# Minibinder on a peroxiredoxin: how replacements change the modelled interface

The binder covers a continuous patch of the target made of three parts: one face of a helix, a neighbouring group of strands, and the loops that frame them. The target is a thioredoxin-dependent peroxiredoxin from Agaricomycetes, and the sequence used may be one domain of it. Peroxiredoxins are enzymes that break down peroxides using a reactive cysteine. Both the structures and the binding effects described here are computed; they are plausible predictions, not measurements.

Target sequence: MAPQHPLIDKPAPSFSIPDSNGELFRFPPEKEGKPVQKPIALFFYPESGTYGCTREACQFRDALVENDIYKRSDVLVVGVSSDPVEKQNAFVEKYKLSYPVLSDTDHAVHKAYQIGRGMLGLTDARITFVIDRNGIVK

Starting binder, 87 residues: DLYDEFKERLRRDPAVLERFVAAARKSGGVLSLSSLTPSLTVRGHRFRAAVALVDGVLFVNFVKEEDLAAEAAAADGPFGSEIVPLQ

This is the structural model for those sequences.
Amino acid sequence: MAPQHPLIDKPAPSFSIPDSNGELFRFPPEKEGKPVQKPIALFFYPESGTYGCTREACQFRDALVENDIYKRSDVLVVGVSSDPVEKQNAFVEKYKLSYPVLSDTDHAVHKAYQIGRGMLGLTDARITFVIDRNGIVK
Amino acid sequence: DLYDEFKERLRRDPAVLERFVAAARKSGGVLSLSSLTPSLTVRGHRFRAAVALVDGVLFVNFVKEEDLAAEAAAADGPFGSEIVPLQ
Repeated sequence: MAPQHPLIDKPAPSFSIPDSNGELFRFPPEKEGKPVQKPIALFFYPESGTYGCTREACQFRDALVENDIYKRSDVLVVGVSSDPVEKQNAFVEKYKLSYPVLSDTDHAVHKAYQIGRGMLGLTDARITFVIDRNGIVK
Repeated sequence: DLYDEFKERLRRDPAVLERFVAAARKSGGVLSLSSLTPSLTVRGHRFRAAVALVDGVLFVNFVKEEDLAAEAAAADGPFGSEIVPLQ
């Protein structure tokens, strides 16, 4: 059995990095100065526009549309990679992603979330953190 | 596409959904290659999944097993995702 990720049952690390428009995005997101109390899928992917991350990102987009159509529980999705803002913008525009996609070019957020390298050691690992309405990584 | 059929099976087959929810109750909230526990076969192709149940919402990352083996050396493989509110 693989060791459990050290953030499980811990508060999600907060951060502020640019979104695909170059605007600083605060995580966890806030409304009127208070954290939004919704479950969040924070997914990290190695490179925008690659085979594996495009499918994942588009299926998150589709799941949010489906949930809205059927008036199901409201959830948030946030994507992160170390791609520069311009590349994230192209990714968001090409695939019409409906959620924030963030640029962690200095790997500060990857480091805070203790994310290792992928299989080849040249790319960041793919991993998704599911964070509850109280900001706790579950 | 087989990924779309996986999503339809998960959404519309109560036995499949119940099994994935049960697996999620045993796991943490981090979806990674190290936590691919439940599986489902679609047209003879086995899919493996990482699942988490948080605030009554099932989060699913899934991959066709043959694509995982082929992609293991390159990157994180072609993962699909699904979000299934249970409420």

On the target, the helix offers a mix of characters: aromatic Y51 and F60, charged R55, E56 and E66, and polar Q59. The strands offer greasy side chains, chiefly A41, V77, I127, F129 and V130. The loops add charge at D124, R126, D132, R133 and K138. The starting binder meets the helix with its first helix and fourth strand, and the strands with its second and third strands and the loop around L31.

Each candidate below carries two replacements made together on the parent, the best design so far.

## R11N + A52L

Binder R11, in the first helix, lies against target E66 and forms a salt bridge with it. Binder A52, in the second strand, rests on target V130. This candidate is less likely to bind than the parent, by the model, so the starting design stays the parent. N11 finds no lasting partner on the target, while L52 still covers V130. A likely reason is that asparagine has no positive charge to offer E66.

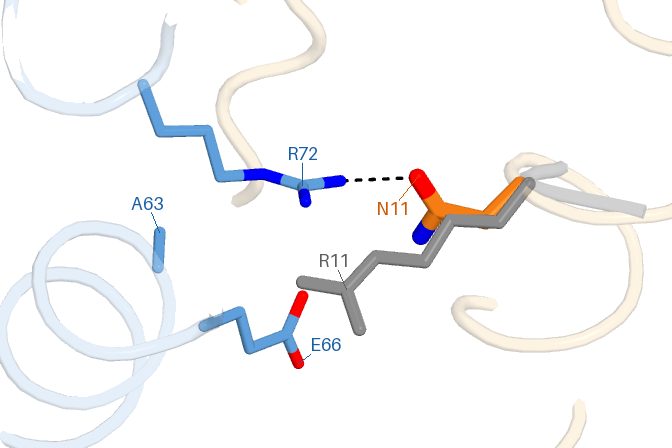
R11N on the binder, old side chain gray and new one orange, with target residues A63, E66 and R72 in blue. In every panel, a dashed line is a polar contact in that particular model; only those that persist from model to model count as bonds in the text.

## R11N + L33Y

The same R11 replacement now comes with a change at binder L33, a loop residue with no settled contact on the target. The pair is predicted to weaken binding, and the parent is unchanged. N11 again leaves E66 without its salt bridge. Y33 does reach target R126, but the backbone pairing between binder F79 and target E56 disappears. The lost charge pair at R11 may again contribute, and the new aromatic contact does not make up the difference.

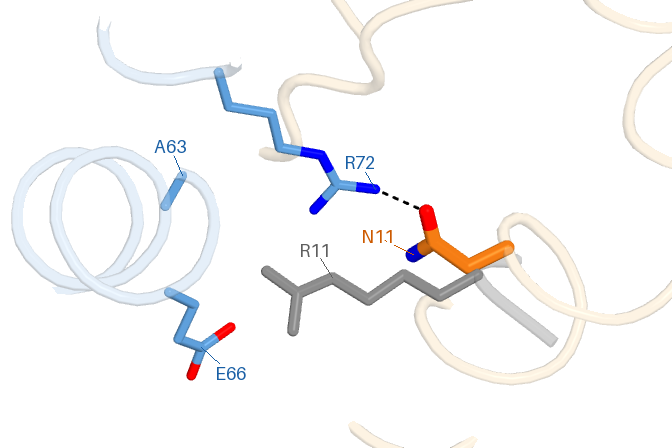
R11N on the binder, shown near target residues A63, E66 and R72.

## D55V + G77N

Binder D55 sits in a loop beside target P39, D132 and R133. It forms a salt bridge with R133 and hydrogen-bonds to that residue's backbone, although its charge lies close to the like charge of D132. Binder G77, also in a loop, only grazes target G52. The candidate is computed to be highly unfavorable, and the parent stays. The model finds no reliable placement for it, so its new contacts cannot be read. One plausible factor is that valine cannot pair with the positive charge of R133.

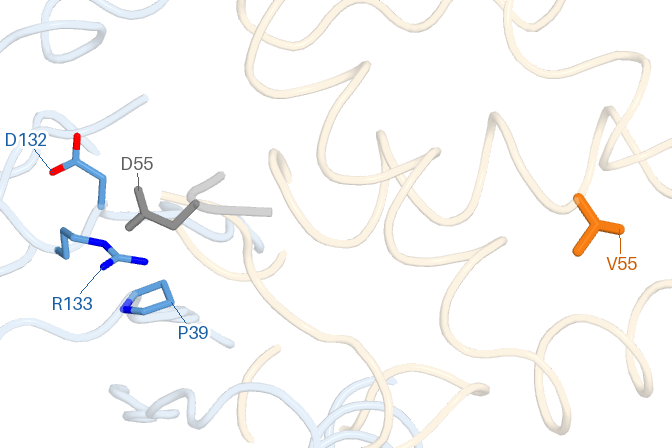
The D55V variant laid onto the earlier design's pose, near target residues P39, D132 and R133.

## V54I + P85A

Binder V54, in the second strand, contacts target V130, D132 and K138. Binder P85, in the fourth strand, covers target N67, R72 and S73. Together the replacements are predicted to diminish binding, and the parent is kept. I54 holds all three of the old contacts, whereas A85 makes only glancing ones with N67, I69 and Y70. The smaller alanine probably covers less of the target, though the pair does not isolate its effect.

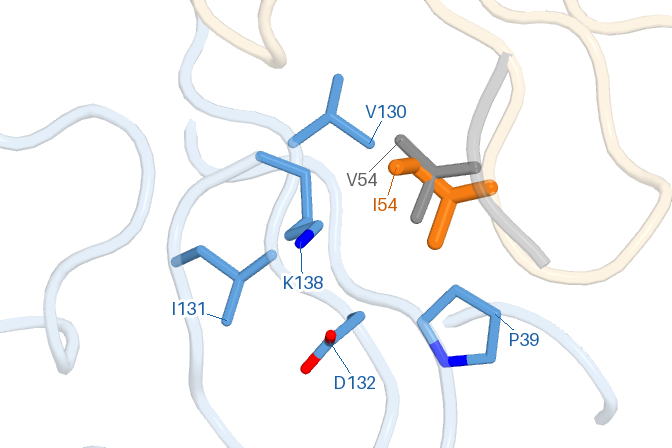
V54I on the binder, with target residues P39, V130, I131, D132 and K138.

## G80L + S81P

These neighbours lie in the binder's fourth strand, over the target helix. G80 only brushes R55 and Q59. The S81 side chain hydrogen-bonds to the backbones of E56 and F60, its own backbone bonds to Q59, and it rests on F60. The modelled interface improves greatly, and this candidate becomes the parent. L80 now covers R55 and Q59, while P81 lies against E56, Q59 and F60. Binder K7 also gains a hydrogen bond to Q59, though binder D1 loses its salt bridge with R55. The added nonpolar surface over the helix may outweigh the lost polar contacts; the two replacements are not separated.

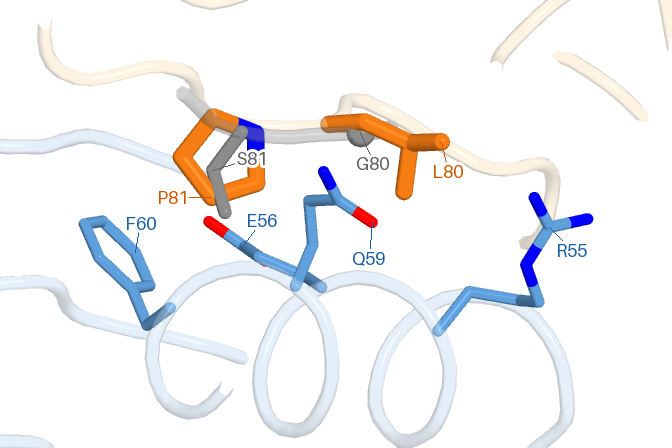
G80L and S81P on the binder, with target residues R55, E56, Q59 and F60.

## G28P + A74G

Binder G28, in a loop, comes only loosely near target I8 and K138. Binder A74, in another loop, has no settled target contact. The candidate is predicted to strengthen binding, and it becomes the new parent. P28 makes only light contact with Q4 and K138, and G74 still has no partner. Elsewhere, binder D1 regains its salt bridge with R55 and E71 forms one with R126, while binder G29 loses its backbone pairing with V130 and K138. The contacts at the two replaced positions do not explain the gain.

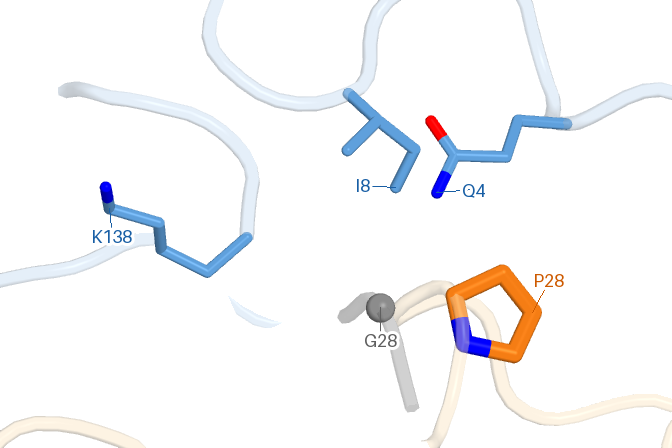
G28P on the binder, with target residues Q4, I8 and K138.

## E71R + L80Y

Binder E71, in the third helix, forms a salt bridge with target R126. Binder L80 covers target R55 and Q59. This candidate is computed to be unfavorable, so the parent carries on. R71 merely approaches T123, and Y80 touches Y51, R55 and Q59 only lightly. Reversing the charge at E71 removes an attraction to R126, which may be part of the cause, but the looser contact at Y80 could matter as well.

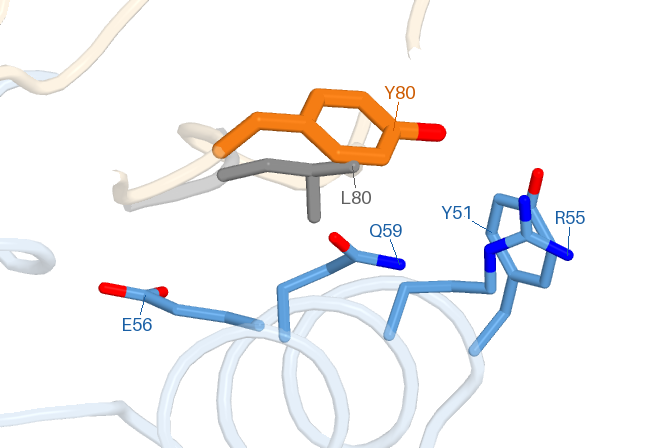
L80Y on the binder, with target residues Y51, R55, E56 and Q59.

## P81E + E82L

Binder P81 lies against target E56, Q59 and F60, and its backbone hydrogen-bonds to Q59. Its neighbour E82 makes only faint contact with Q59 and A63. By the model, the candidate is far less likely to bind; the parent does not change. Neither E81 nor L82 keeps a lasting target contact, and binder D76 loses its hydrogen bonds to the backbones of Y51 and G52. A negative charge at position 81 probably suits the surface beside E56 poorly.

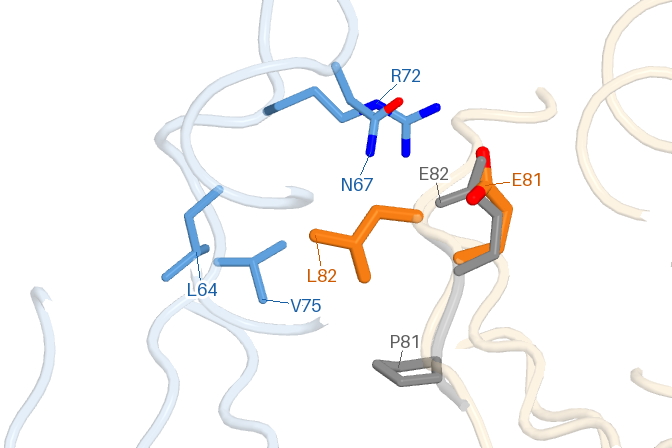
P81E and E82L, with the old binder laid onto the new pose, near target residues L64, N67, R72 and V75.

## G29V + L31Y

Binder G29 sits lightly near target I8 and K138. Binder L31, in the same loop, pairs with T128 backbone to backbone and covers T128 and V130. The modelled interface deteriorates severely, and the parent remains in place. The binder shifts on the target: V29 only skims Q4, Y31 only skims T128, and binder V30 loses H5 and I127. The larger side chains may not fit this close-set loop, but the pair does not show which one disturbs it.

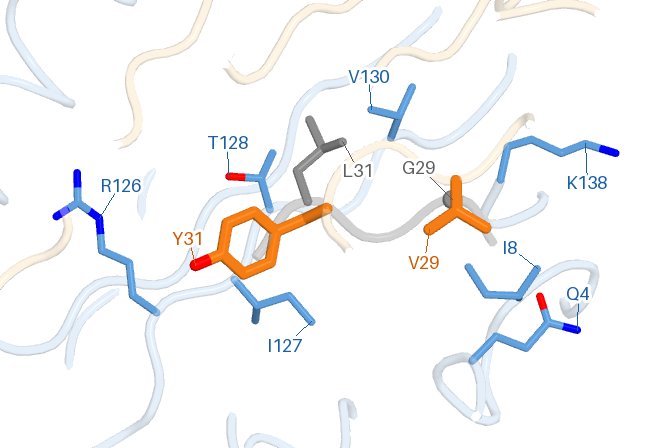
G29V and L31Y on the binder, with target residues Q4, I8, R126, I127, T128, V130 and K138.

## G77V + L86E

The backbone of binder G77 hydrogen-bonds to target R126. Binder L86, in the loop near the chain's end, has no settled target contact. The pair is predicted to boost binding, and this candidate becomes the parent. V77 keeps the backbone bond and E86 remains without a partner. Binder V57 gains contact with S73 and P78 with Y51, but D1 and E71 lose their salt bridges with R55 and R126. These mixed changes do not clearly account for the result.

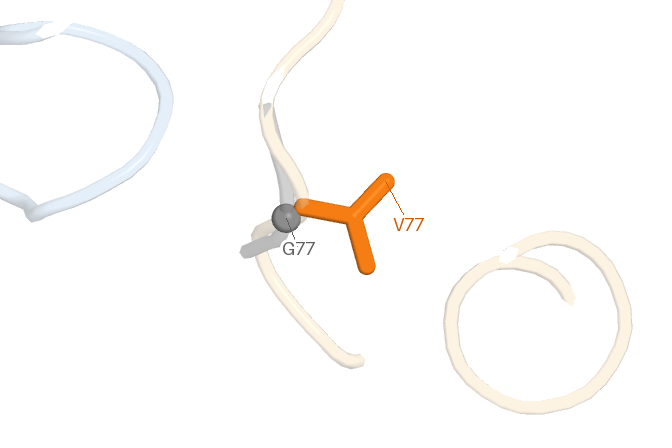
G77V on the binder, with no target residue close enough to be drawn.

## F59M + F79D

Binder F59, in the third strand, fills a greasy area formed by target P39, A41, V75 and V130. Binder F79, in a loop, lies against target R126. The candidate is predicted to weaken binding drastically, and the parent is retained. With no trustworthy placement from the model, the new contacts stay unknown. Losing the broad aromatic ring at F59 is one possible cause; the change at F79 is another.

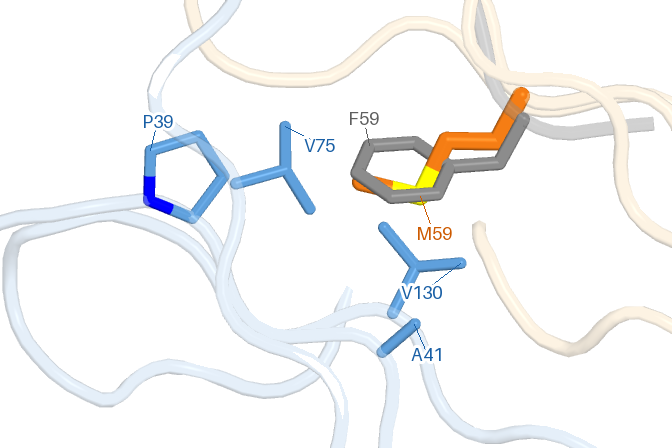
F59M on the binder, with target residues P39, A41, V75 and V130.

## L31V + E82A

Binder L31 still pairs with the T128 backbone and covers T128 and V130. Binder E82 lies near target E66, which carries the same charge. The pair is computed to be unfavorable, leaving the parent as it was. V31 keeps the backbone pairing and T128 but no longer reaches V130; A82 has no lasting contact. The shorter valine probably covers the strand less well. Removing the like charge at E82 does not rescue the candidate.

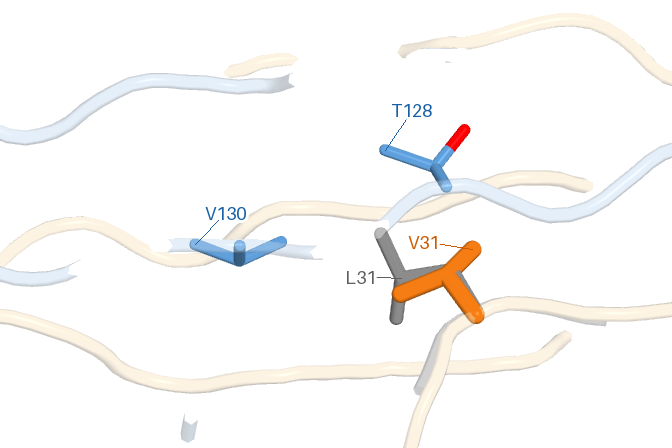
L31V on the binder, with target residues T128 and V130.

## F20Y + S34E

Binder F20, in the second helix, has no settled target contact. Binder S34, in a loop, hydrogen-bonds to target D124. By the model, this candidate is less likely to bind, and the parent stands. Y20 gains no partner, and E34 loses the bond to D124. Putting a negative charge where a small polar group faced an acid is a plausible reason.

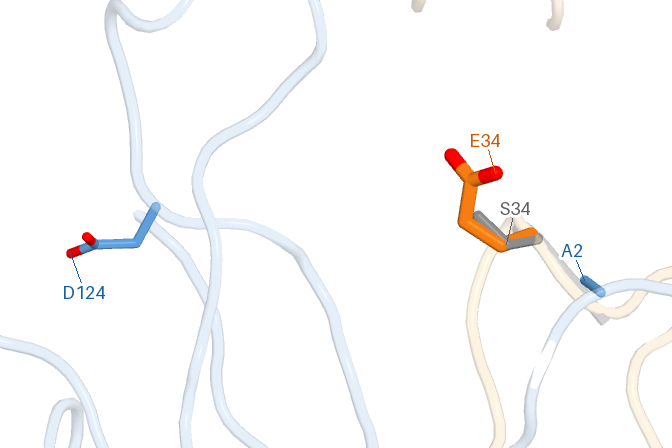
S34E on the binder, with target residues A2 and D124.

## S34Y + P81K

Here binder S34, bonded to D124, changes together with P81, which covers E56, Q59 and F60. The replacements are predicted to diminish binding strongly, and the parent holds. Y34 has no steady partner. K81 keeps E56 and F60 and adds a salt bridge with E56, yet loses its contacts with Q59. That new charge pair evidently does not offset the rest of the change in the model, perhaps because Q59 is left less well covered.

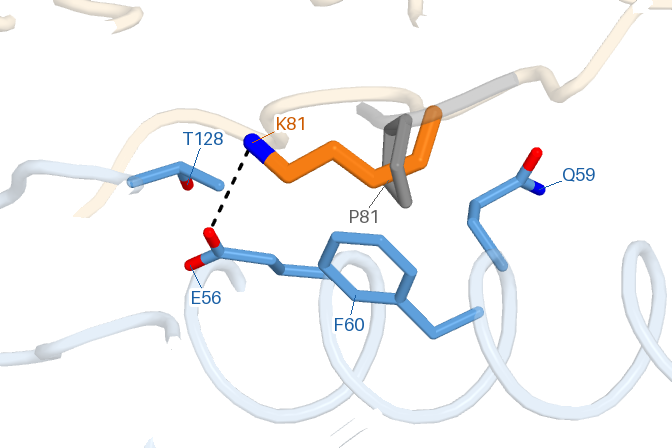
P81K on the binder, with target residues E56, Q59, F60 and T128.

## F59M + F79E

The F59 replacement returns, this time with glutamate at binder F79. F59 covers P39, A41, V75 and V130, and F79 covers R126. The modelled interface deteriorates sharply; the parent is not replaced. The binder shifts, M59 keeps only V75 and V130, and E79 finds no lasting contact despite the positive charge of R126. Methionine may fill the space of the aromatic ring poorly, although F79 changes in both candidates that carry it.

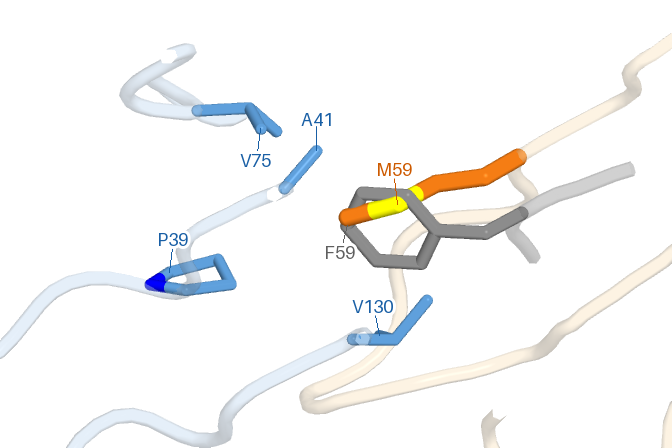
F59M on the binder, with target residues P39, A41, V75 and V130.

## D1Y + E82F

Binder D1, at the start of the chain, lies loosely near target R55, while E82 sits close to the like-charged E66. This candidate is computed to be very unfavorable, and the parent persists. Y1 has no settled contact and F82 only glances off E66. Binder K7 loses its hydrogen bond to Q59, and A52 loses V130. The two bulky aromatics seem to gain too little contact to repay these losses.

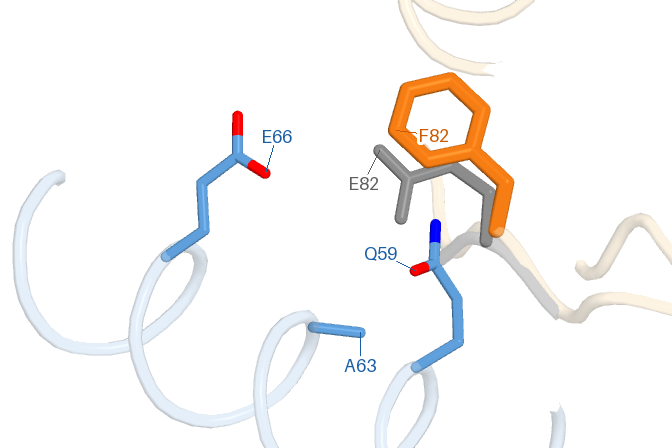
E82F on the binder, with target residues Q59, A63 and E66.

## V54R + D55G

Binder V54 contacts V130, D132 and K138; next to it, D55 holds R133 through its salt bridge and hydrogen bond. The pair is predicted to weaken binding, so the parent remains. R54 keeps V130 and K138 and hydrogen-bonds to the K138 backbone, but G55 has only a slight contact with P39. Glycine has no charge for R133, which probably costs more than R54 returns.

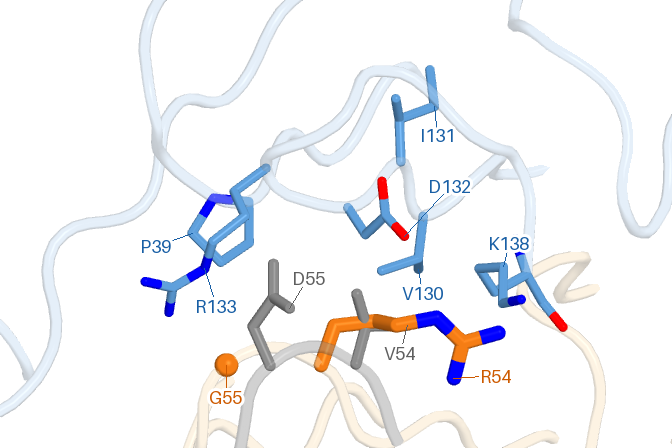
V54R and D55G on the binder, with target residues P39, V130, I131, D132, R133 and K138.

## D55R + N61R

D55 is again the binder's partner for R133. Binder N61, in the third strand, sits lightly near E56 and T128. By the model, the candidate is much less likely to bind, and the parent is carried through. R55 now lies against R133 with the same charge, while R61 gains a salt bridge with E56, a hydrogen bond to T128 and contact with F60. Repulsion at R133 is the likely problem, and the new contacts at R61 do not compensate.

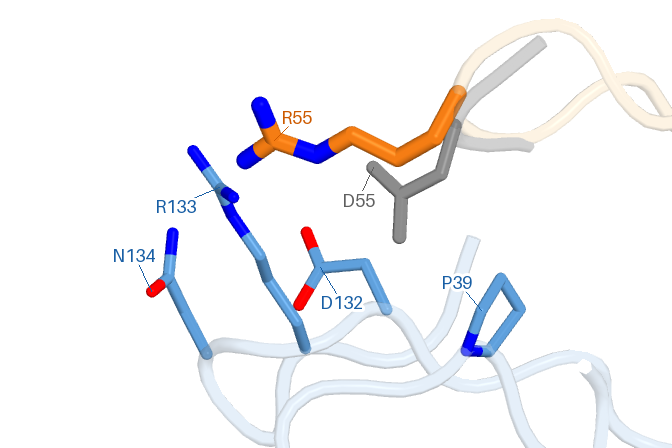
D55R on the binder, with target residues P39, D132, R133 and N134.

## The resulting design

The overall best is the G77V + L86E candidate, which also carries G28P, A74G, G80L and S81P. It is predicted to bind far better than the starting design, with a confidently modelled interface.

Final binder: DLYDEFKERLRRDPAVLERFVAAARKSPGVLSLSSLTPSLTVRGHRFRAAVALVDGVLFVNFVKEEDLAAEAAGADVPFLPEIVPEQ

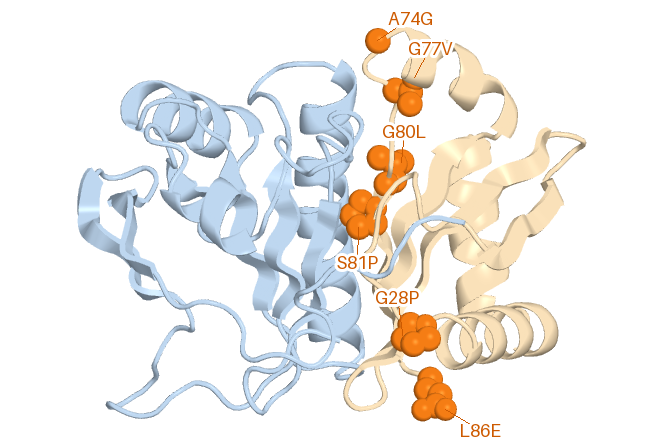
The whole final complex, target pale blue and binder pale orange, with side chains that differ from the start as orange spheres.

## What this target wants from a binder

The predictions favor an acid at binder D55, facing target R133. Valine, glycine and arginine there all appear in weaker candidates, though always beside a second replacement. They also favor a positive charge at R11 opposite target E66, since both candidates with asparagine there do worse.

Over the greasy strands, the aromatic F59 looks valuable, and methionine is a poor substitute in both pairs tried. L31 seems to suit its place beside T128 and V130: valine loses part of the contact, and tyrosine loses more. Over the target helix, nonpolar L80 and P81 are favored as a pair. Glutamate or lysine at P81 is best avoided, even when lysine gains a salt bridge. At S34, a small polar residue facing D124 looks safer than glutamate or tyrosine.

Some lessons stay open. E82 lies near the like-charged E66, yet alanine, leucine and phenylalanine there all occur in weaker pairs, so removing that charge is no sure gain. The benefits that arrive with G28P + A74G and G77V + L86E have no clear explanation in the contacts. In general, the predictions favor keeping matched charges and well-filled greasy contacts over adding bulk or a single new salt bridge.